Designing a minibinder for the putative pre-16S rRNA nuclease of Buchnera aphidicola

Target sequence: MLILSFDFGTKNIGAAIGQNITYTAHALNSIKVIKGIPDWKKISYLIKYWMPKLIIVGYPLHMDGSKQKMTQKTIIFSKLLKKKYHIDVQLHDERLTTIEAKSILYTNGGYKKLKKKNIDSLSAALILESWFQKTKFKKI

Starting binder: PSRAVRMSLRRLEFFVMDGEFNAARAETKMERRGATEEQIRRLAEYRARYEELKARAAEPRPDAKQLMKELYELVMAIQALVA

Predicted complex (target, then binder):
């Protein structure tokens, strides 16, 4: 199945698309946030284009597990996604994605090949890859 | 085109993206870790196969089902090569 992921931010939302049978994720163009309002037309376009069955949203926490200021805004965004599109939304802990982002930058041959508008979405791709690893190693 | 045809073409598009991504990731892993002569030879064969499948996917009215199957198998082989 195809899975869409978001890394919510106050100025930009990172986006990625992946599939759970090859365990890969691809960074998409980021989505602008203007005066606290996401570009819902762009989000609707991504939903219509990819027809994902699941949405993953990064759940921002401090490294000690405590909530950040962004945590509540991310929860609100996730609830709006469920309400608008009737697609299951899961929050995923993103605390380790920064370490993995550095590793993937070196592993994948680097940012030279990423367009500037895709760099903000690398974290969304790593959130989705982290989610794949967690679900792949759960014996269900 | 029907909804089912659009879904098939989107799935094929995603598998083409997966092939390119996994080949590039494998090349980067081999550069960083080093690679055996066998790994280098096999990845070159997989890259050539990928370019053939990508070209077929770009043709008018591609056989999406067959191409997705071949791309899936290729991606899994690439991932296993550099696991």
């Amino acid at each position: 199945m195809l899975i869409l992921s978001f890394d919510f931010g106050t100025k930009n939302i990172g986006a990625a698309i992946g599939q759970n049978i090859t365990y890969t994720a691809h960074a998409l163009n980021s989505i602008k946030v203007i005066k606290g309002i996401p570009d819902w037309k762009k989000i609707s376009y991504l939903i219509k284009y990819w027809m994902p069955k699941l949405i993953i949203v990064g759940y921002p926490l401090h490294m000690d597990g405590s909530k950040q200021k962004m945590t509540q805004k991310t929860i609100i965004f996730s609830k709006l996604l469920k309400k608008k599109y009737h697609i299951d939304v899961q929050l995923h802990d993103e605390r380790l994605t920064t370490i993995e982002a550095k590793s993937i930058l070196y592993t994948n041959g680097g940012y030279k090949k990423l367009k500037k508008k895709n760099i903000d979405s690398l974290s969304a791709a790593l959130i989705l890859e982290s989610w794949f690893q967690k679900t792949k190693f759960k014996k269900i | 085109p029907s909804r089912a045809v659009r879904m098939s073409l989107r799935r094929l598009e995603f598998f083409v993206m997966d092939g390119e991504f996994n080949a590039a990731r494998a090349e980067t892993k081999m550069e960083r870790r080093g690679a055996t002569e066998e790994q280098i030879r096999r990845l070159a064969e997989y890259r050539a196969r990928y370019e053939e499948l990508k070209a077929r996917a770009a043709e008018p009215r591609p056989d999406a089902k067959q191409l997705m199957k071949e791309l899936y198998e290729l991606v899994m082989a690439i991932q296993a090569l550099v696991a």

None of these binders has been made or tested; every structure and every effect on binding is a prediction.

We begin with binder mutations R32E and A80E. R32, on helix 1, grazes target S103 and T107, while A80, on helix 3, has no stable contact. Would this design be predicted to bind less well than the starting binder? No, far better, and it becomes the incumbent. E32 rests against target T107 and forms a salt bridge with K112, and binder F21 gains target G109 and Y111. An acid plausibly suits the nearby lysine better than arginine does, though the noncontacting E80 may also contribute.

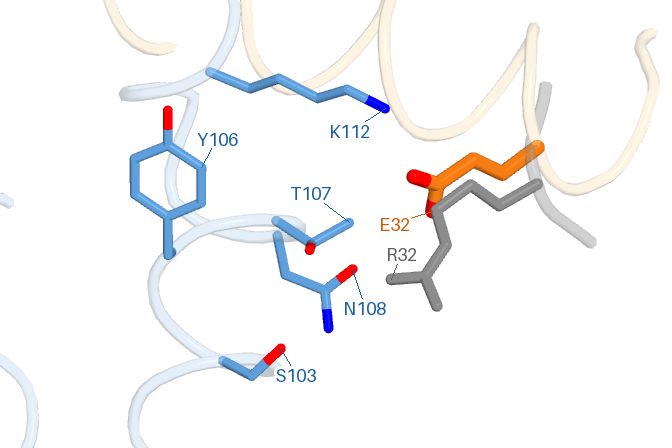
R32E near target T107 and K112, with the old side chain gray, the new one orange and target residues blue. In every panel, a dashed line is a polar contact in that particular model; a bond that most other predictions lack is treated as absent in the text.

Next come R11Q and K69R. Binder R11 brushes target L2, and K69, on helix 3, holds no contact. How would you characterise the predicted effect? Unfavourable: binding suffers. Q11 settles against target L2 and R69 finds no partner, but binder D18 loses its hydrogen bond to target T22. Neither site clearly explains the decline.

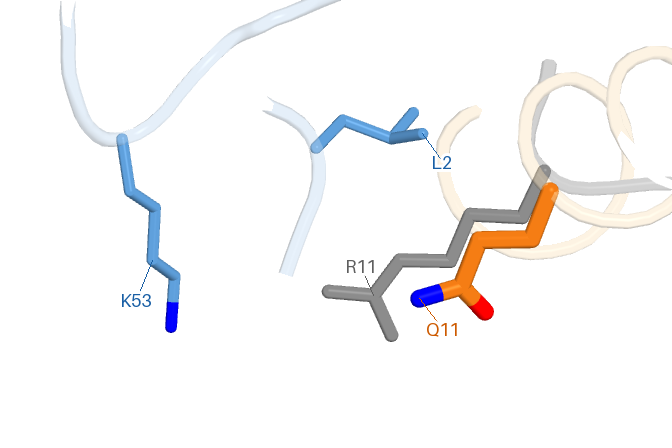
R11Q with target L2 and K53.

Now take R10Y and D18E, both on helix 1. Binder R10 lies against target Y49, and D18 hydrogen-bonds to target Q19, T22, T24 and H26. What affinity change is expected? A large decrease, with no reliable placement of the binder. The extra carbon in glutamate could push the carboxylate out of that polar cluster, but R10Y may share the blame.

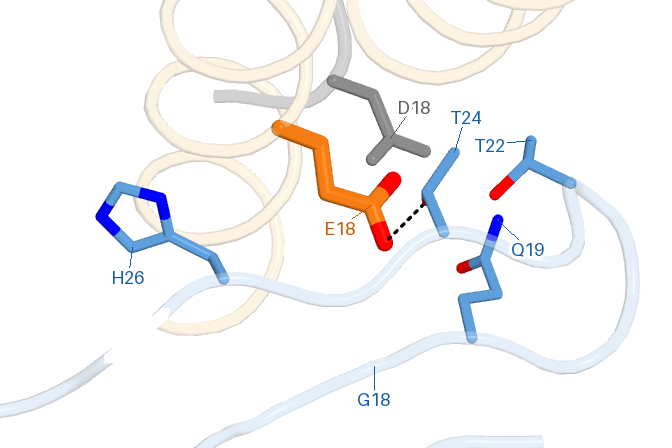
D18E with target Q19, T22, T24 and H26.

Consider D18G with E31D. Binder D18 serves the same polar cluster, and E31, farther along helix 1, forms a salt bridge with target K113. Would the pair tighten or loosen the predicted grip? Loosen it greatly, leaving the binding arrangement uncertain. Glycine has no side chain for hydrogen bonding and weakens helices, while aspartate at 31 may be too short for the lysine.

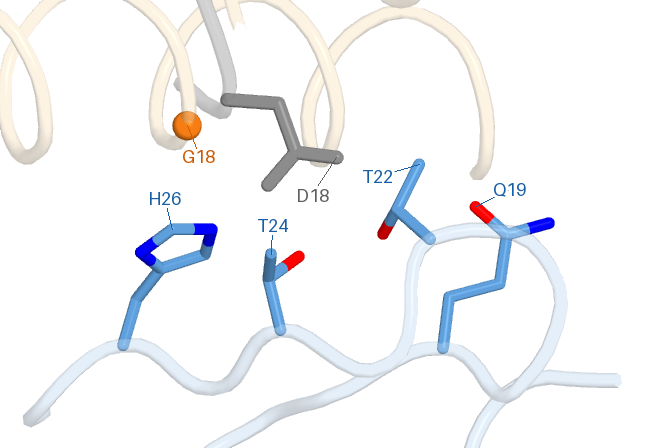
D18G with target Q19, T22, T24 and H26.

Suppose R10N accompanies D18E, changing the binder's contacts with target Y49 and the cluster around Q19. Is predicted binding lower or higher? Much lower, again without a trustworthy complex. D18E has now fared badly twice, which suggests that charge alone is insufficient there, although position 10 changed both times too.

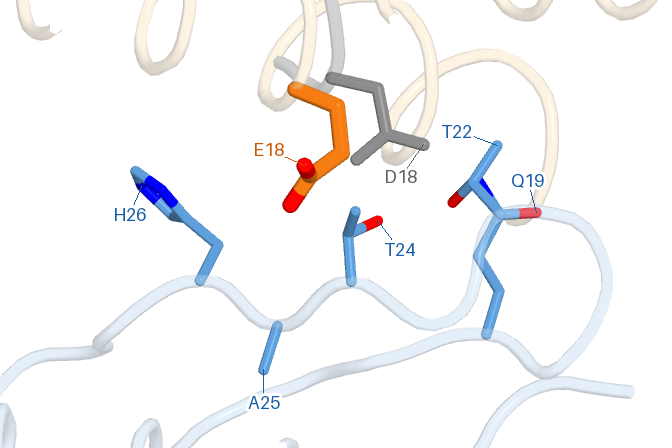
D18E with target Q19, T22, T24, A25 and H26.

R10L and E31L leave binder D18 alone and replace the residues meeting target Y49 and K113. Keep or toss, on predicted binding? Toss; it is far worse, and no convincing placement emerges. Leucine cannot form a salt bridge at 31, and may lack arginine's reach and polar tip at 10.

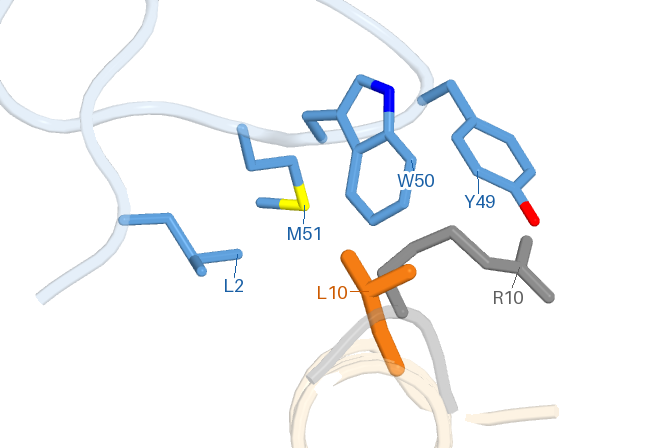
R10L with target Y49, W50 and M51.

Then we have E31I and M76N. Binder E31 pairs with target K113, and M76, on helix 3, skims target I21. Would this design be expected to bind less well than the incumbent? Yes, much less well. Neither new residue keeps a contact, and binder D18 lets go of target T22. The missing charge pair is a likely cause.

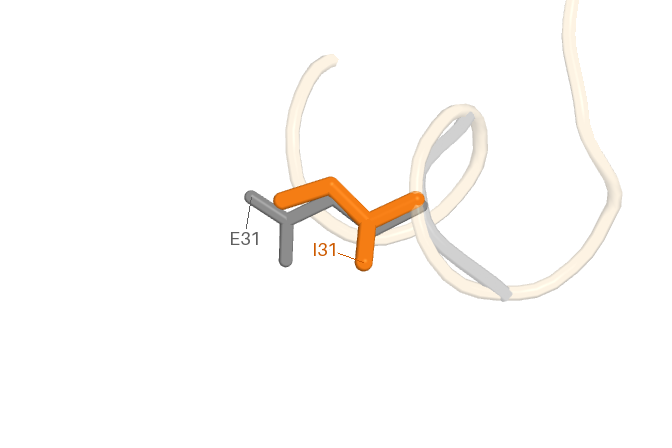
E31I, with the old binder overlaid on the new pose and no target residue near enough to draw.

With R11K and E20K, two lysines enter helix 1, where binder R11 lightly touches target L2 and E20 lightly touches target L114. What is the modelled effect? Strongly unfavourable. K11 remains marginal, K20 makes no lasting contact, and binder F21 loses target G109 and Y111. Perhaps a positive charge at 20 sits poorly near the target's K112, K113 and K116.

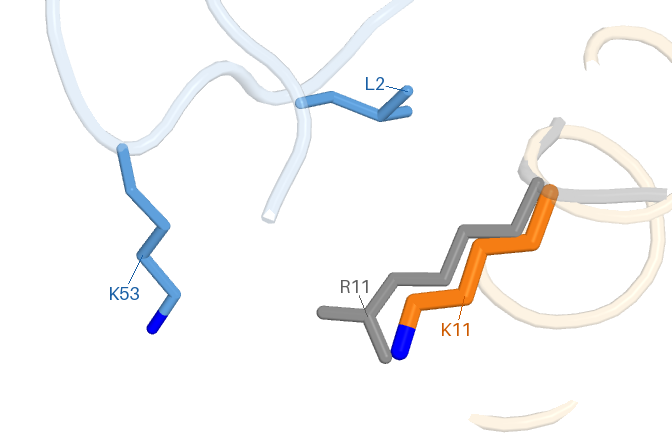
R11K with target L2 and K53.

Turn to F21I and K29Q. Binder F21 lies across target T24, H26, G109, G110, Y111 and L114, while K29 leans on target N108. Which way is affinity expected to move? Sharply down. I21 keeps the other partners but loses both glycines, and Q29 only grazes N108. Isoleucine branches close to the backbone and may fit this surface poorly, though the two mutations cannot be separated.

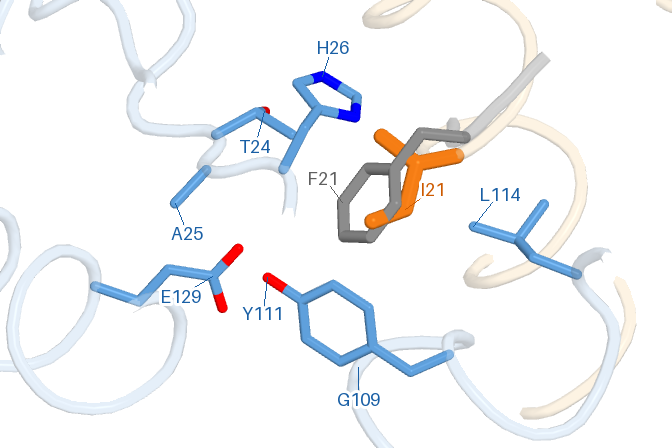
F21I with target T24, H26, G109, Y111 and L114.

Try F15S and D18H. Binder F15 covers target Q19, which D18 hydrogen-bonds along with T22, T24 and H26. Does the modelled grip tighten or loosen? It loosens greatly, and the binder's position becomes doubtful. Serine likely leaves Q19 uncovered, while histidine puts a bulky, mostly neutral ring where a compact acid sat.

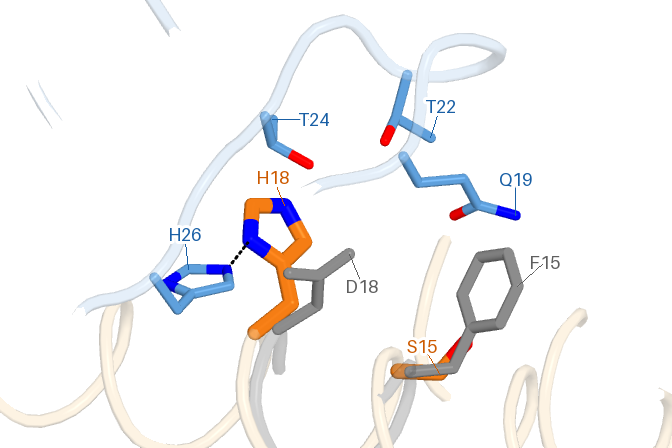
D18H and F15S with target Q19, T22, T24 and H26.

F21N and N22S alter neighbours: binder F21 spans the surface from target T24 to L114, and N22 just reaches T24. Is computed binding higher or lower afterward? Lower. N21 hydrogen-bonds to target H26 but gives up the ring's other partners, and S22 has no steady partner. The new bond probably cannot repay the lost nonpolar contact.

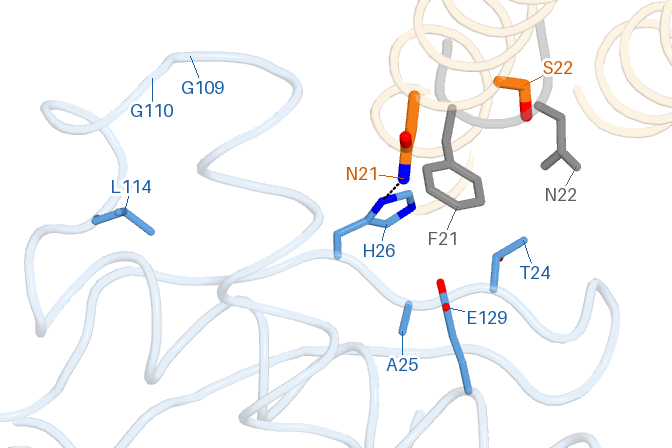
F21N and N22S with target T24, H26, G109, G110 and L114.

E31M and M76L revisit the binder's salt bridge to target K113 and its faint contact with target I21. Going by predicted binding, do we keep them or toss them? Toss them; it worsens greatly. Neither replacement stays in touch with the target. Methionine is long and flexible like glutamate, so charge seems to be the missing ingredient.

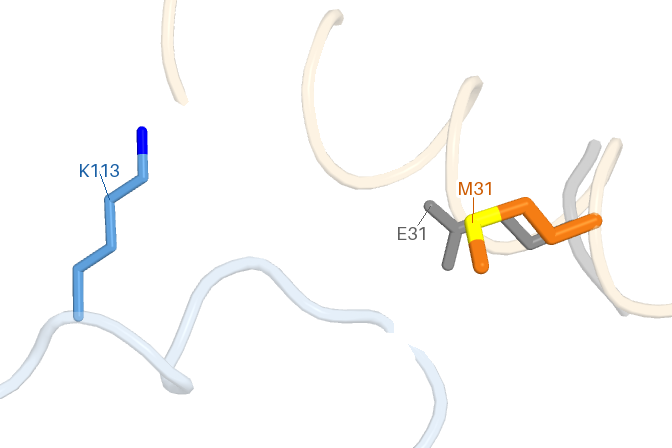
E31M with target K113.

Now pair E20A with E31L, where binder E20 brushes target L114 and E31 pairs with target K113. Would the model have this bind less well than the incumbent? Yes, by a wide margin. Both contacts vanish, and binder F21 slips off target G109 and Y111. Removing acids likely weakens attraction to this lysine-rich region. Still, a complex is modelled with E31L here, hinting that R10L contributed to the earlier uncertain placement.

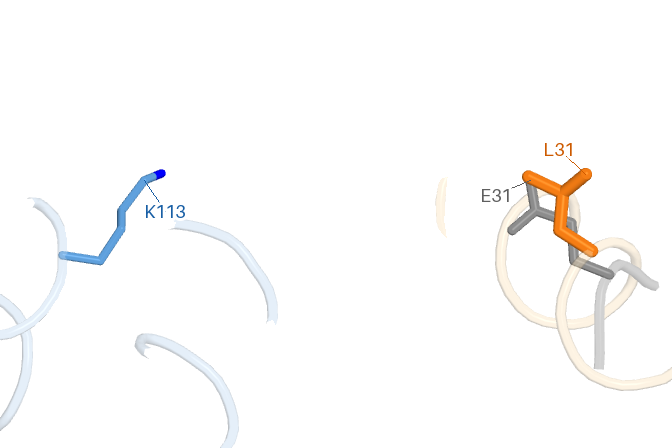
E31L with target K113.

E27W and M76Y bring in aromatic rings where binder E27 grazes target K113 and M76 grazes target I21. How should we describe the computed effect? Very unfavourable. Neither ring finds a lasting partner, and binder D18 loses target T22. Bulk apparently adds nothing at these edges, and another acid near K113 is gone.

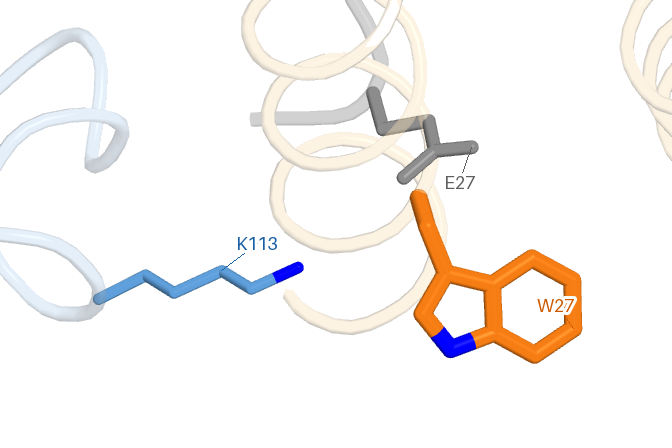
E27W with target K113.

Next, R11Q is combined with F14V. Binder R11 is in marginal contact with target L2, and F14 nestles among target L2, I17, G18, Q19, H26 and W50. What change in affinity do you expect? A large predicted increase, making this the incumbent. Q11 hydrogen-bonds to target Q19, and V14 keeps L2, G18, Q19 and W50. Binder D18 gains a backbone hydrogen bond with target H26, and binder N22 replaces it in bonding to target T24, although the E32 salt bridge disappears. The smaller valine may let the helix seat better. R11Q fared worse alongside K69R, which points toward F14V without isolating it.

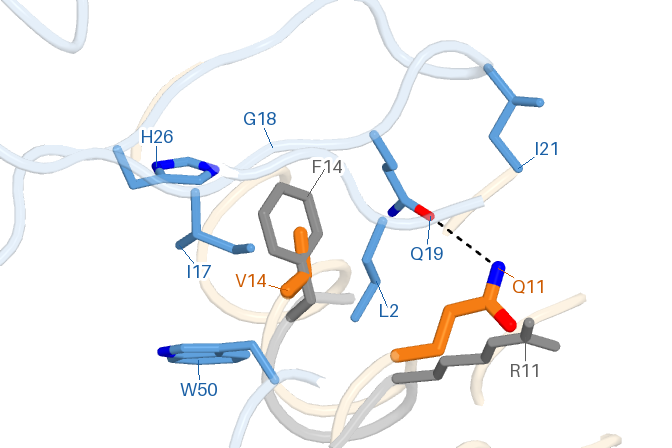
F14V and R11Q with target L2, G18, Q19, H26 and W50.

R6D and E13R reverse charges early in helix 1. Binder R6 rests on target M51, and E13 hydrogen-bonds to target Y49 while lying against Y49 and W50. Would they tighten or loosen the predicted hold? Loosen it. D6 loses M51, as does binder R3, and R13 keeps the hydrogen bond without the close packing. Aspartate is probably too short to cover the methionine.

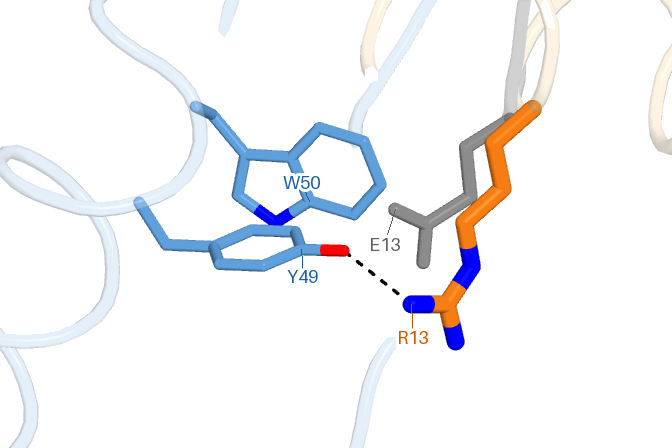
E13R with target Y49 and W50.

Take F21L with E51Q. In the incumbent, binder F21 contacts target T24 and H26, while E51, on helix 2, has no regular contact. Is predicted binding lower or higher? Higher, so both mutations are carried forward. L21 adds target G110 and Y111, binder E20 and A24 meet target L114, and binder E27 meets target K113. Leucine stays nonpolar, unlike asparagine, and branches farther out than isoleucine, which may give a closer fit. Q51 contacts nothing, though an indirect effect is possible.

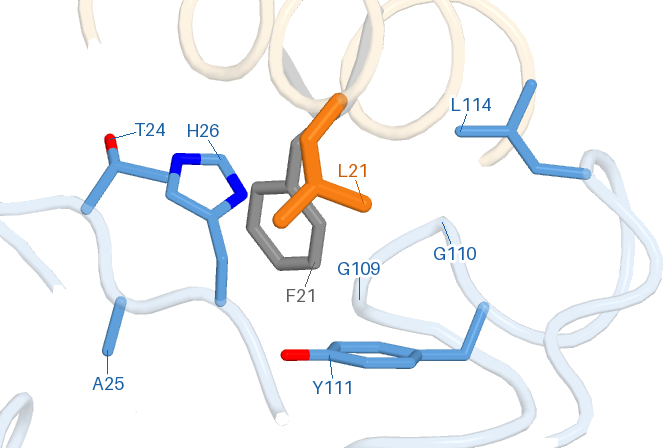
F21L with target T24, H26, G110, Y111 and L114.

Consider E13I and D18S. Binder E13 engages target Y49 and W50, and D18 hydrogen-bonds to target Q19, T22 and H26. Keep or toss, as the predictions have it? Toss; binding is far worse, with no dependable arrangement. Isoleucine cannot hydrogen-bond to the tyrosine, and a serine hydroxyl is unlikely to replace a carboxylate.

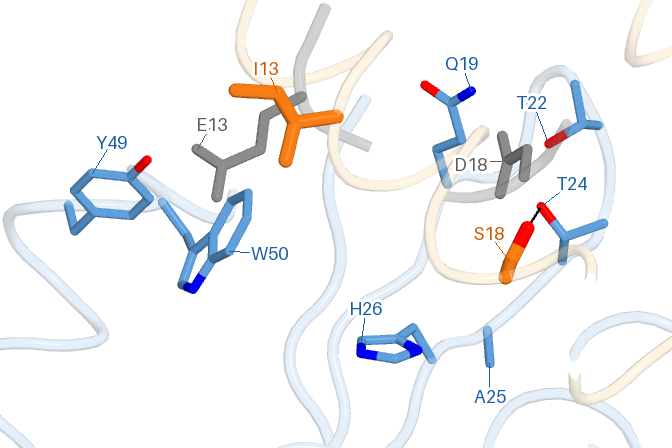
D18S and E13I with target Q19, T22, H26, Y49 and W50.

The best design therefore carries R11Q, F14V, F21L, R32E, E51Q and A80E. It has a confidently modelled interface and is predicted to bind far better than the start.

Final binder: PSRAVRMSLRQLEVFVMDGELNAARAETKMEERGATEEQIRRLAEYRARYQELKARAAEPRPDAKQLMKELYELVMAIQELVA

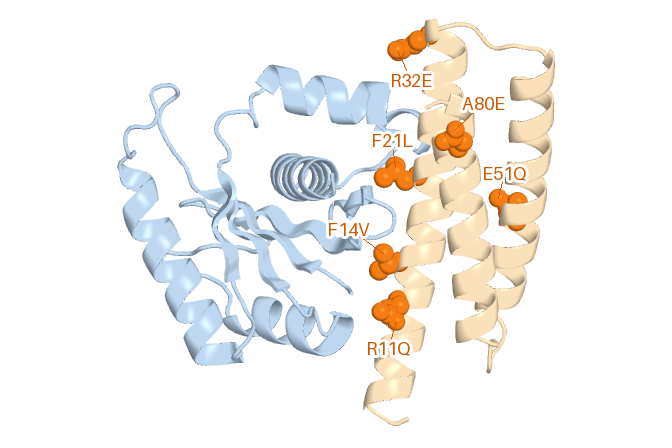
The final complex, with the target pale blue, the binder pale orange and side chains that differ from the start as orange spheres.

So what does this target want? The predictions favor a long helix 1 with aspartate at binder position 18, bonding to target Q19, T22 and H26. Every design that replaced it lost a reliable placement, as did every design that replaced binder R10, which lies on target Y49 and W50. All mutations came in pairs, so these preferences are inferences.

Around the aspartate, the predictions favor nonpolar binder side chains of suitable shape: valine at 14 against target L2 and W50, phenylalanine at 15 over Q19, and leucine at 21 between H26 and Y111. Early in the helix, long side chains at 3, 6 and 7 cover target M51, glutamine at 11 meets L2, and glutamate at 13 bonds to Y49. Binder helix 3 adds support on target I21 and T22 through Y72, V75, M76 and Q79.

Toward the other end of helix 1, the predictions favor acids: binder E31 paired with target K113, E20 and E27 nearby, and E32, which ends up hydrogen-bonded to target N108. They argue against shortening or neutralising E31, placing lysine at 20, using isoleucine or asparagine at 21, adding aromatic bulk at 27 and 76, and above all disturbing D18.